# Exploring a minibinder interface with a Fis-like protein

The target is a putative Fis-like DNA-binding protein from Pseudomonadota.

Target sequence: MINENEIDRTVRRAIEKYFKDLDGETPCGIYDMVIRCVEKPLIETVLRYSGGNQTRAAELLGLNRNTLRKKMKAYRIK

Starting binder sequence: MDEYEEFLEELEELAEEAEKIPDEERRISAFILIDTAISVARNMRKKRNKPVFRLVRDILLALIRYVINS

Structure prediction before any mutation:
């Protein structure tokens, strides 16, 4: 079915489309654009699924608890 | 229908597919990604940066389909 190589190809195509949509403008801030737009709502959603339990949320995210706490502070979550 | 509404409709269809996933961990992961994508769409609609929205939309759809079809 779909595997990691197919995801890599899809992401590359999406990024190429983004550069084309810029129409010659200099791309910048891609890390912030992609990661921070998704990461905050992802953490919020996982916390909801975990009933607010940070240990469970960190497990679902594949993060250690200290890393999750740092990200929550940075995004001002709770 | 604008592109944010089209994306939200597609996510609802993917949610119907995700309900059929027998493995609980995979099913929960799919719904977490789908709910995250809904939140992203609503947040990005406010920002009105369509090229960024399209990039994030395409990536999120690929991830969700990957989990559903794994």

Every structure and outcome here is a computed prediction, and no affinity has been measured.

## The binder's helices and their middle positions

What does L55->Y + R57->P + D58->N do in the binder's third helix? Predicted affinity falls, so the starting sequence remains the working design. Binder L55 rests against target A14, I15, Y18 and V34, while D58 forms a salt bridge with target K17 and R57 sits near that same positive charge. The mutant cannot be placed reliably. Tyrosine may crowd the site, or proline may disturb the helix.

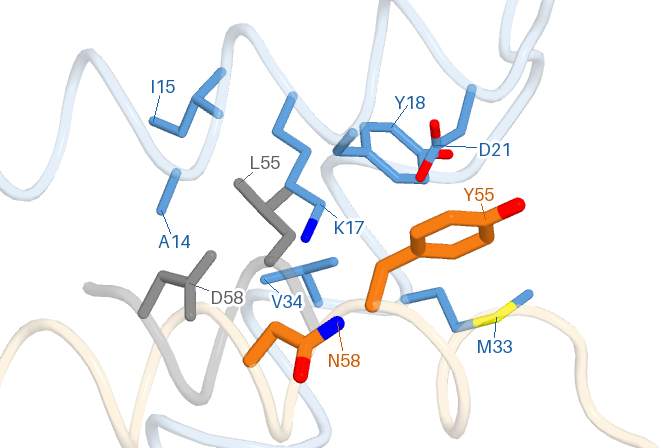
Binder L55->Y and D58->N near target A14, I15, K17 and Y18, with old side chains gray, new ones orange and target residues blue. The close-ups each come from a single predicted structure, whose polar contacts are dashed; only those that persist from model to model count as bonds in the text.

How about F31->V + L55->E + L60->I, spanning the second and third helices? This is predicted to weaken binding greatly, and no dependable pose emerges. Burying a charged glutamate in the hydrophobic site of binder L55 is a likely cause, though F31, against target Y49, and L60, grazing target V38, change too.

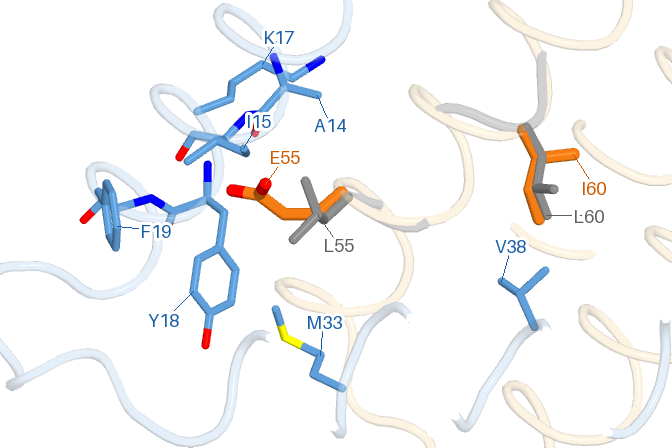
Binder L55->E and L60->I, laid onto the earlier design's pose, near target I15, Y18 and V38.

What happens with V52->L alone? Predicted affinity rises, and this mutant becomes the working design. Early in the third helix, valine meets only target M33, whereas leucine also reaches Y18 and C37. The longer side chain seems to cover this hydrophobic patch better, outweighing the packing lost between binder D35 and target Y49 and between binder I59 and target V11.

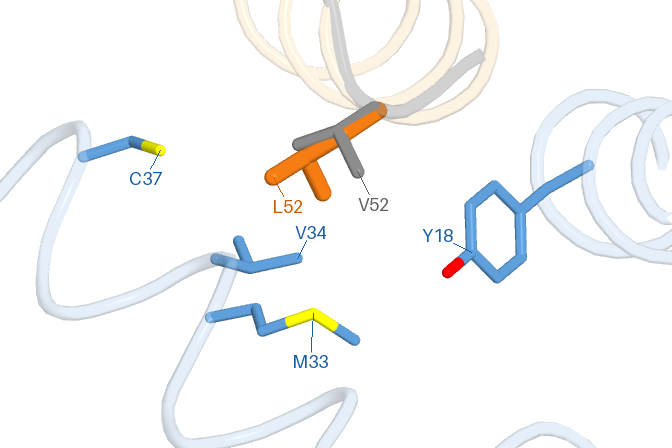
Binder V52->L beside target Y18, M33, V34 and C37.

Does Y4->F in the first helix matter? Predicted affinity hardly moves, and the substitution is dropped. Neither ring makes lasting contact with the target. Binder D35 regains its packing against target Y49, without evident benefit.

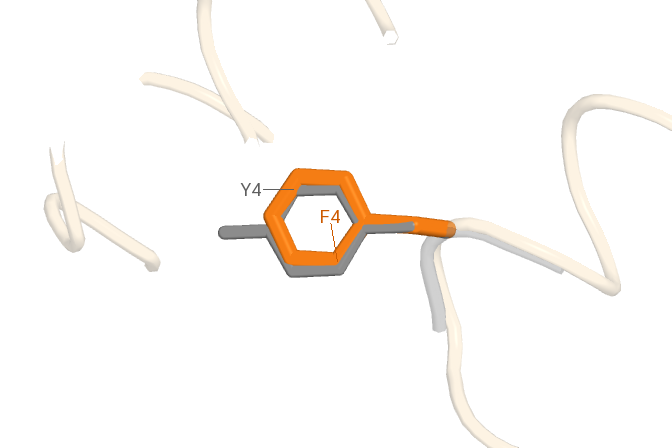
Binder Y4->F, with no target residue close enough to draw.

What comes of A41->G + D58->P + N69->S? The combination is predicted to strengthen binding and is carried forward. Binder position 41, in the second helix, stays out of contact. In the third, P58 only brushes target T10 and A14, giving up the aspartate's salt bridge to K17, and S69 newly grazes target M1 and I2.

Elsewhere, binder I59 settles against target V11 and A14, and binder D35 against target Y49. Binder M44 loosens from target C37, as do binder P51 and R54 from target D21. The helices may be reseating in a way that favors hydrophobic packing over salt bridges, but no single substitution can take the credit.

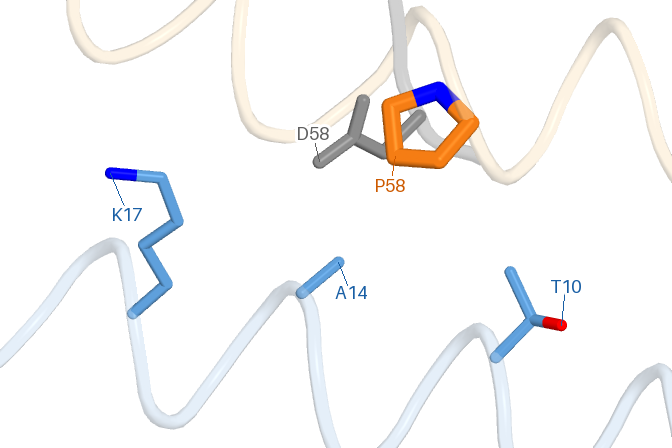
Binder D58->P near target T10, A14 and K17.

## The target's N-terminal stretch and the patch around C37

What does A62->I do farther along the third helix? It raises predicted affinity and joins the working design. Alanine touches only target T10, while isoleucine also lies against I2, E6 and I7. Its branched hydrocarbon probably fills space that a methyl group leaves open, although binder Y66 loses contact with target E4.

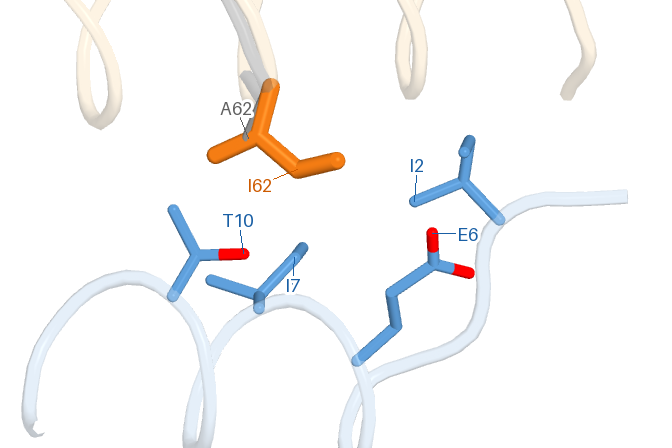
Binder A62->I among target I2, E6, I7 and T10.

How does L52->K + I62->F fare? Predicted affinity falls steeply, and the mutant is discarded. By now binder L52 lies against target M33, V34 and C37, a nonpolar setting that probably suits lysine poorly. A rigid ring at 62 may also fit badly beside target I7 and T10. With no trustworthy pose, both remain inferences.

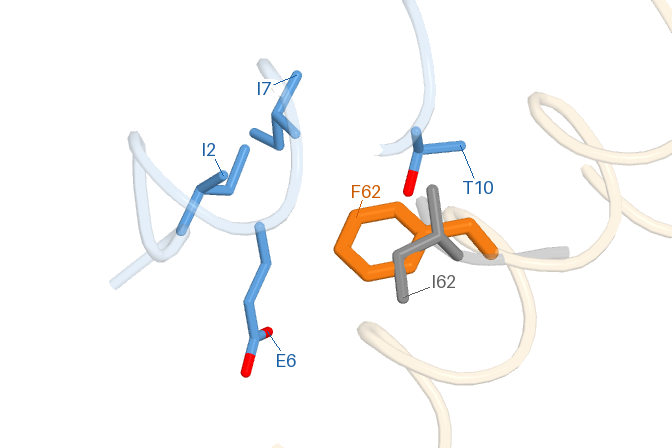
Binder I62->F near target I2, E6, I7 and T10.

What about M44->R + L52->M? The pair is predicted to weaken binding and is not kept. In the second helix, R44 presses on target C37, which methionine only skimmed, and M52 adds target Y18 to the leucine's partners. Binder V40 and V56 also gain contact with target C37, but V40 leaves target V38. That shift may cost more than the added contacts supply.

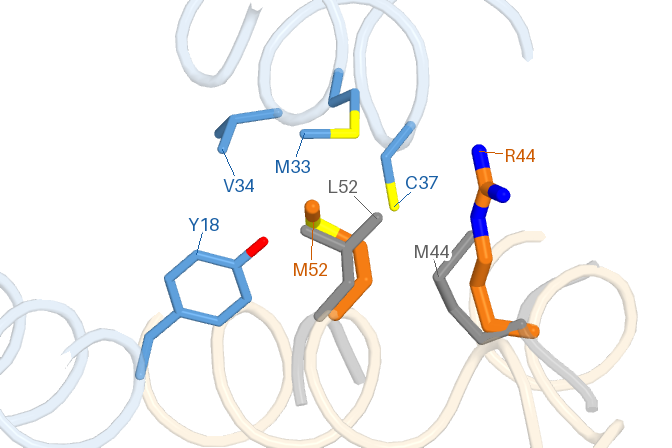
Binder L52->M and M44->R beside target Y18, M33, V34 and C37.

## The central contacts and their rim

What follows from T36->W + L55->Y? Predicted affinity drops sharply, leaving the working design as it is. Binder T36 sits against target P41 and L42, and L55 against target A14, I15 and Y18. The mutant has no reliable bound arrangement, perhaps because one or both sites lack room for an aromatic ring.

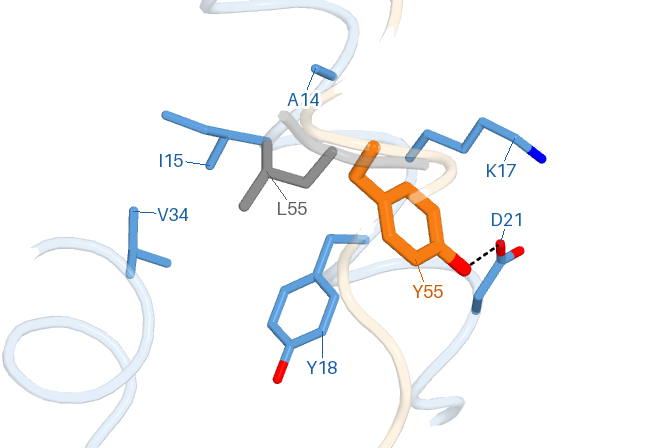
Binder L55->Y near target A14, I15, Y18 and V34.

Does L33->A + R54->E + L60->I change the picture? It lowers predicted affinity and is set aside. Binder position 33 has no persistent target contact either way, while the light touches of R54 on target D21 and L60 on target V38 disappear. Glutamate may be repelled by D21, and changing the leucines could alter the binder's own packing.

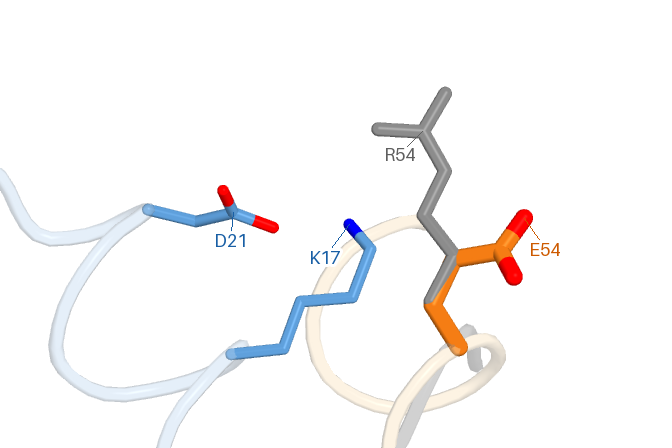
Binder R54->E near target K17 and D21.

Where does I28->V + I62->F lead? Predicted binding is far weaker, so neither substitution stays. Binder I28, in the second helix, only grazes target Y49, whereas I62 is well engaged with target I2, E6, I7 and T10. Both mutants carrying F62 lack a credible pose, which casts suspicion on the ring without isolating it.

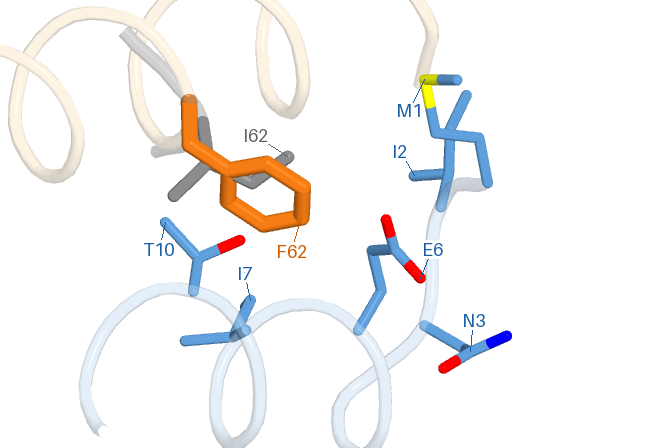
Binder I62->F beside the target's N-terminal residues, including I2, I7 and T10.

And N43->E + R54->Y? Predicted affinity falls, and the working design stands. Binder N43 lightly touches target P41, as R54 does target D21, and neither replacement holds a contact. Binder V40 also slips off target V38. Both substitutions make the binder more negative, which might matter near D21, but the cause is uncertain.

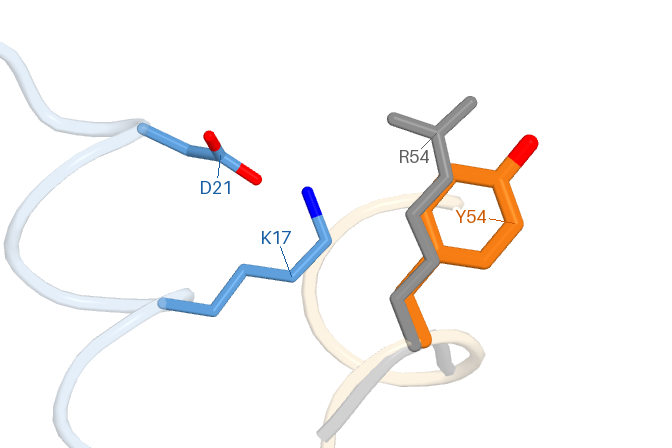
Binder R54->Y near target K17 and D21.

## The second helix and its neighbors

What is the effect of V40->I + Y66->W? Predicted affinity is about the same, and the pair is not adopted. Binder position 40 still meets target V38 and P41, and position 66, late in the third helix, still meets target I2 and I7. Each side chain grows while keeping its general character and its partners.

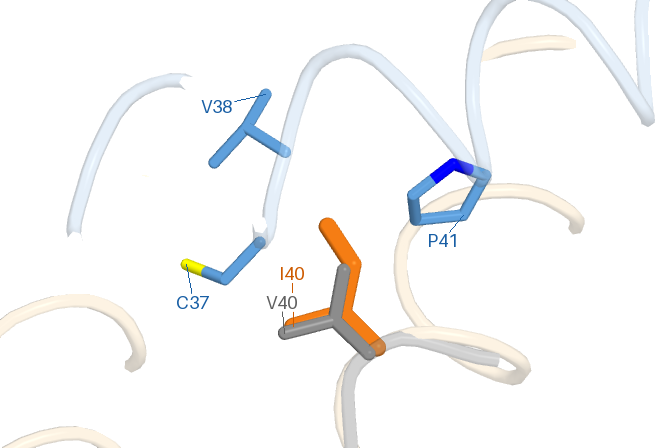
Binder V40->I beside target C37, V38 and P41.

How does I32->L + V40->Y + P51->Y compare? It is predicted to weaken binding severely and is rejected. Binder L32 keeps target Y49 but loses V46, and Y40 trades target V38 and P41 for C37. Binder Y51 adds target D21 to the proline's contact with Y18. The lost hydrophobic packing along the second helix is a plausible explanation.

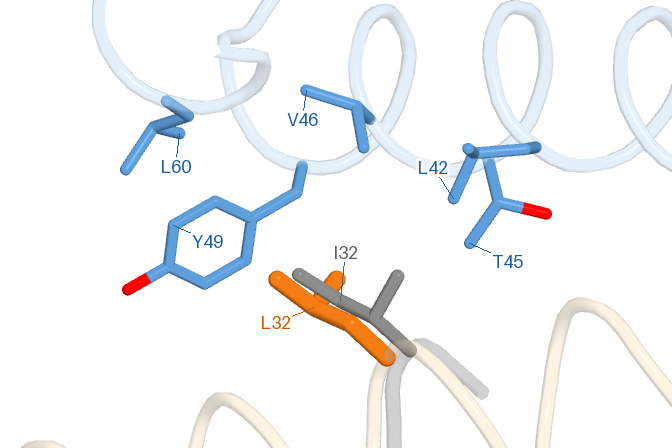
Binder I32->L near target L42, T45, V46 and Y49.

## Along the third helix and out to the edges

What does P51->M do by itself? Predicted affinity holds level, so proline stays. Near the start of the third helix, methionine keeps the contact with target Y18 and extends to D21 and L22. The contacts alone do not explain why this wider reach brings no gain.

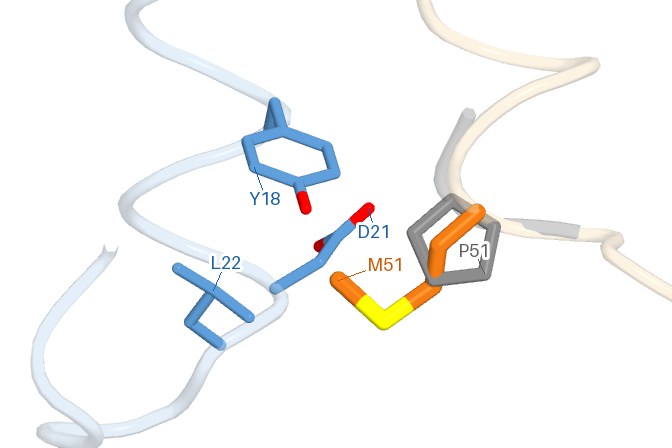
Binder P51->M beside target Y18, D21 and L22.

What happens with V40->I + L52->A + L55->Y? Predicted affinity plunges, and the mutant, whose pose is unresolved, is dropped. Binder I40 was tolerated in an earlier pair, pointing toward the leucine replacements. Alanine probably leaves a gap over target M33, V34 and C37, while tyrosine may crowd target A14, I15 and Y18.

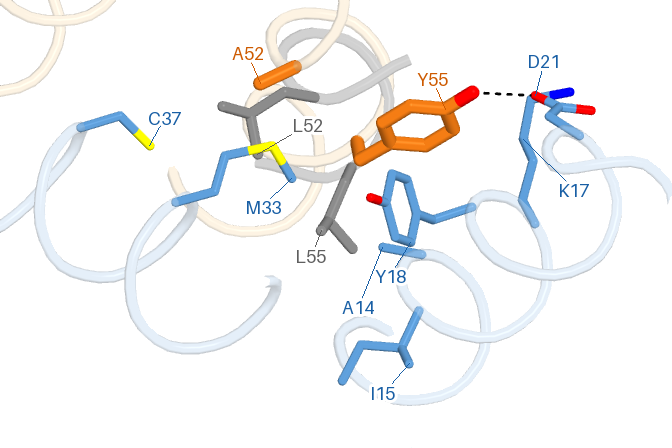
Binder L55->Y and L52->A near target A14, I15, Y18, M33 and C37.

How does the interface respond to I62->Q? The substitution is predicted to weaken binding, and isoleucine is retained. Glutamine stays against target T10 and forms a hydrogen bond with it, but gives up I2, E6 and I7. Binder Y66 regains target E4, while binder V40 loses target V38. The new hydrogen bond apparently cannot repay the lost packing.

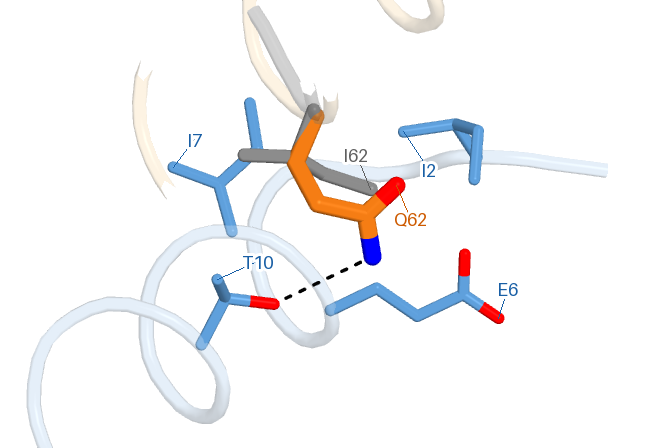
Binder I62->Q among target I2, E6, I7 and T10.

Does F31->M in the second helix make a difference? Predicted affinity is essentially unchanged, and phenylalanine remains. In the working design, binder F31 only skims target Y49. Methionine sits more fully against it, suggesting that closer contact at this edge is worth little.

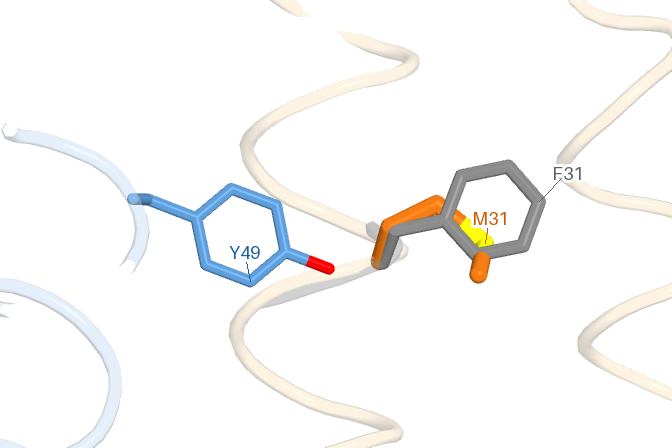
Binder F31->M beside target Y49.

What about M44->L + P51->L? Predicted affinity rises, and both substitutions enter the working design. Binder L44 grazes target C37 much as methionine did, while L51 keeps target Y18 and adds D21. Leucine is less flexible than methionine and favors helices more than proline, so either change might steady the interface. Since M51 also reached target D21 without benefit, that contact alone is an unlikely explanation.

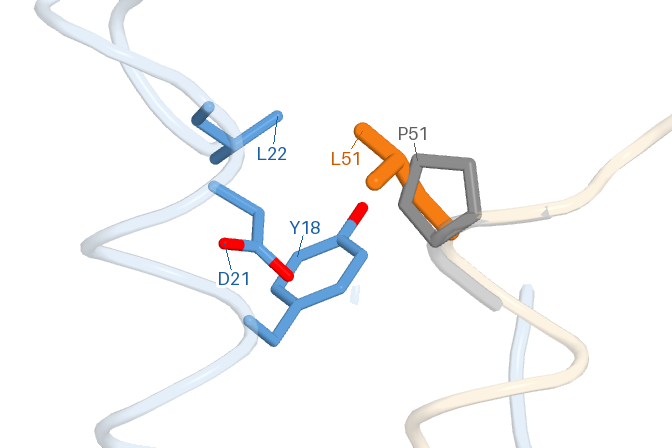
Binder P51->L beside target Y18, D21 and L22.

## The whole interface

The best design carries A41->G + M44->L + P51->L + V52->L + D58->P + A62->I + N69->S. Its predicted affinity is far higher than that of the starting binder, and its interface is modelled with confidence.

Final binder sequence: MDEYEEFLEELEELAEEAEKIPDEERRISAFILIDTAISVGRNLRKKRNKLLFRLVRPILLILIRYVISS

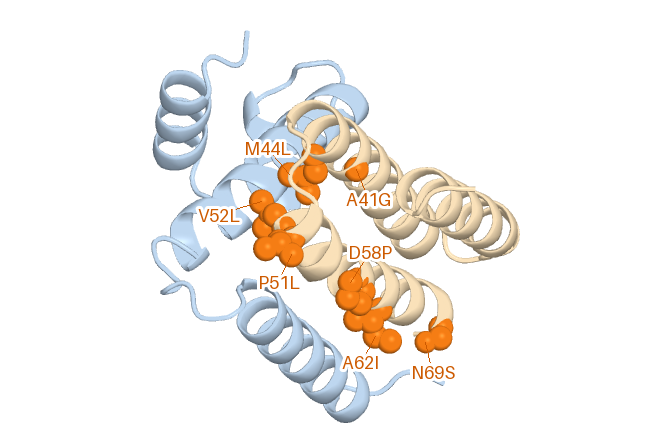
The final complex, with the target pale blue, the binder pale orange and side chains that differ from the start as orange spheres.

The predictions favor a largely hydrophobic face built from two binder helices. On the third, medium-sized aliphatic side chains do most of the work: L51 meets target Y18 and D21, L52 covers target M33, V34 and C37, and L55 rests on target A14, I15 and Y18. Farther along, I59 meets target V11 and A14, and I62 meets target I2, I7 and T10. Binder L63, R65 and Y66 complete the cover over target I2 and I7. Leucine at 52 and isoleucine at 62 have the clearest support, since each raises predicted affinity on its own.

On the second helix, the models favor compact, branched side chains: I32 against target V46 and Y49, T36 against target P41 and L42, and valine or isoleucine at 40 against target V38 and P41. At the edge, binder F31 lies on target Y49, where methionine does about as well. Binder D35 adds a salt bridge to target R48 and a hydrogen bond to target Y49.

The predictions argue against glutamine at binder position 62. They also disfavor charge at 52 or 55, alanine at 52, aromatic rings at 36, 40, 55 or 62, and replacing R54, although those warnings all come from combined substitutions. Extra contacts alone do not reliably raise predicted affinity, and this target appears to prefer nonpolar side chains sized to each patch.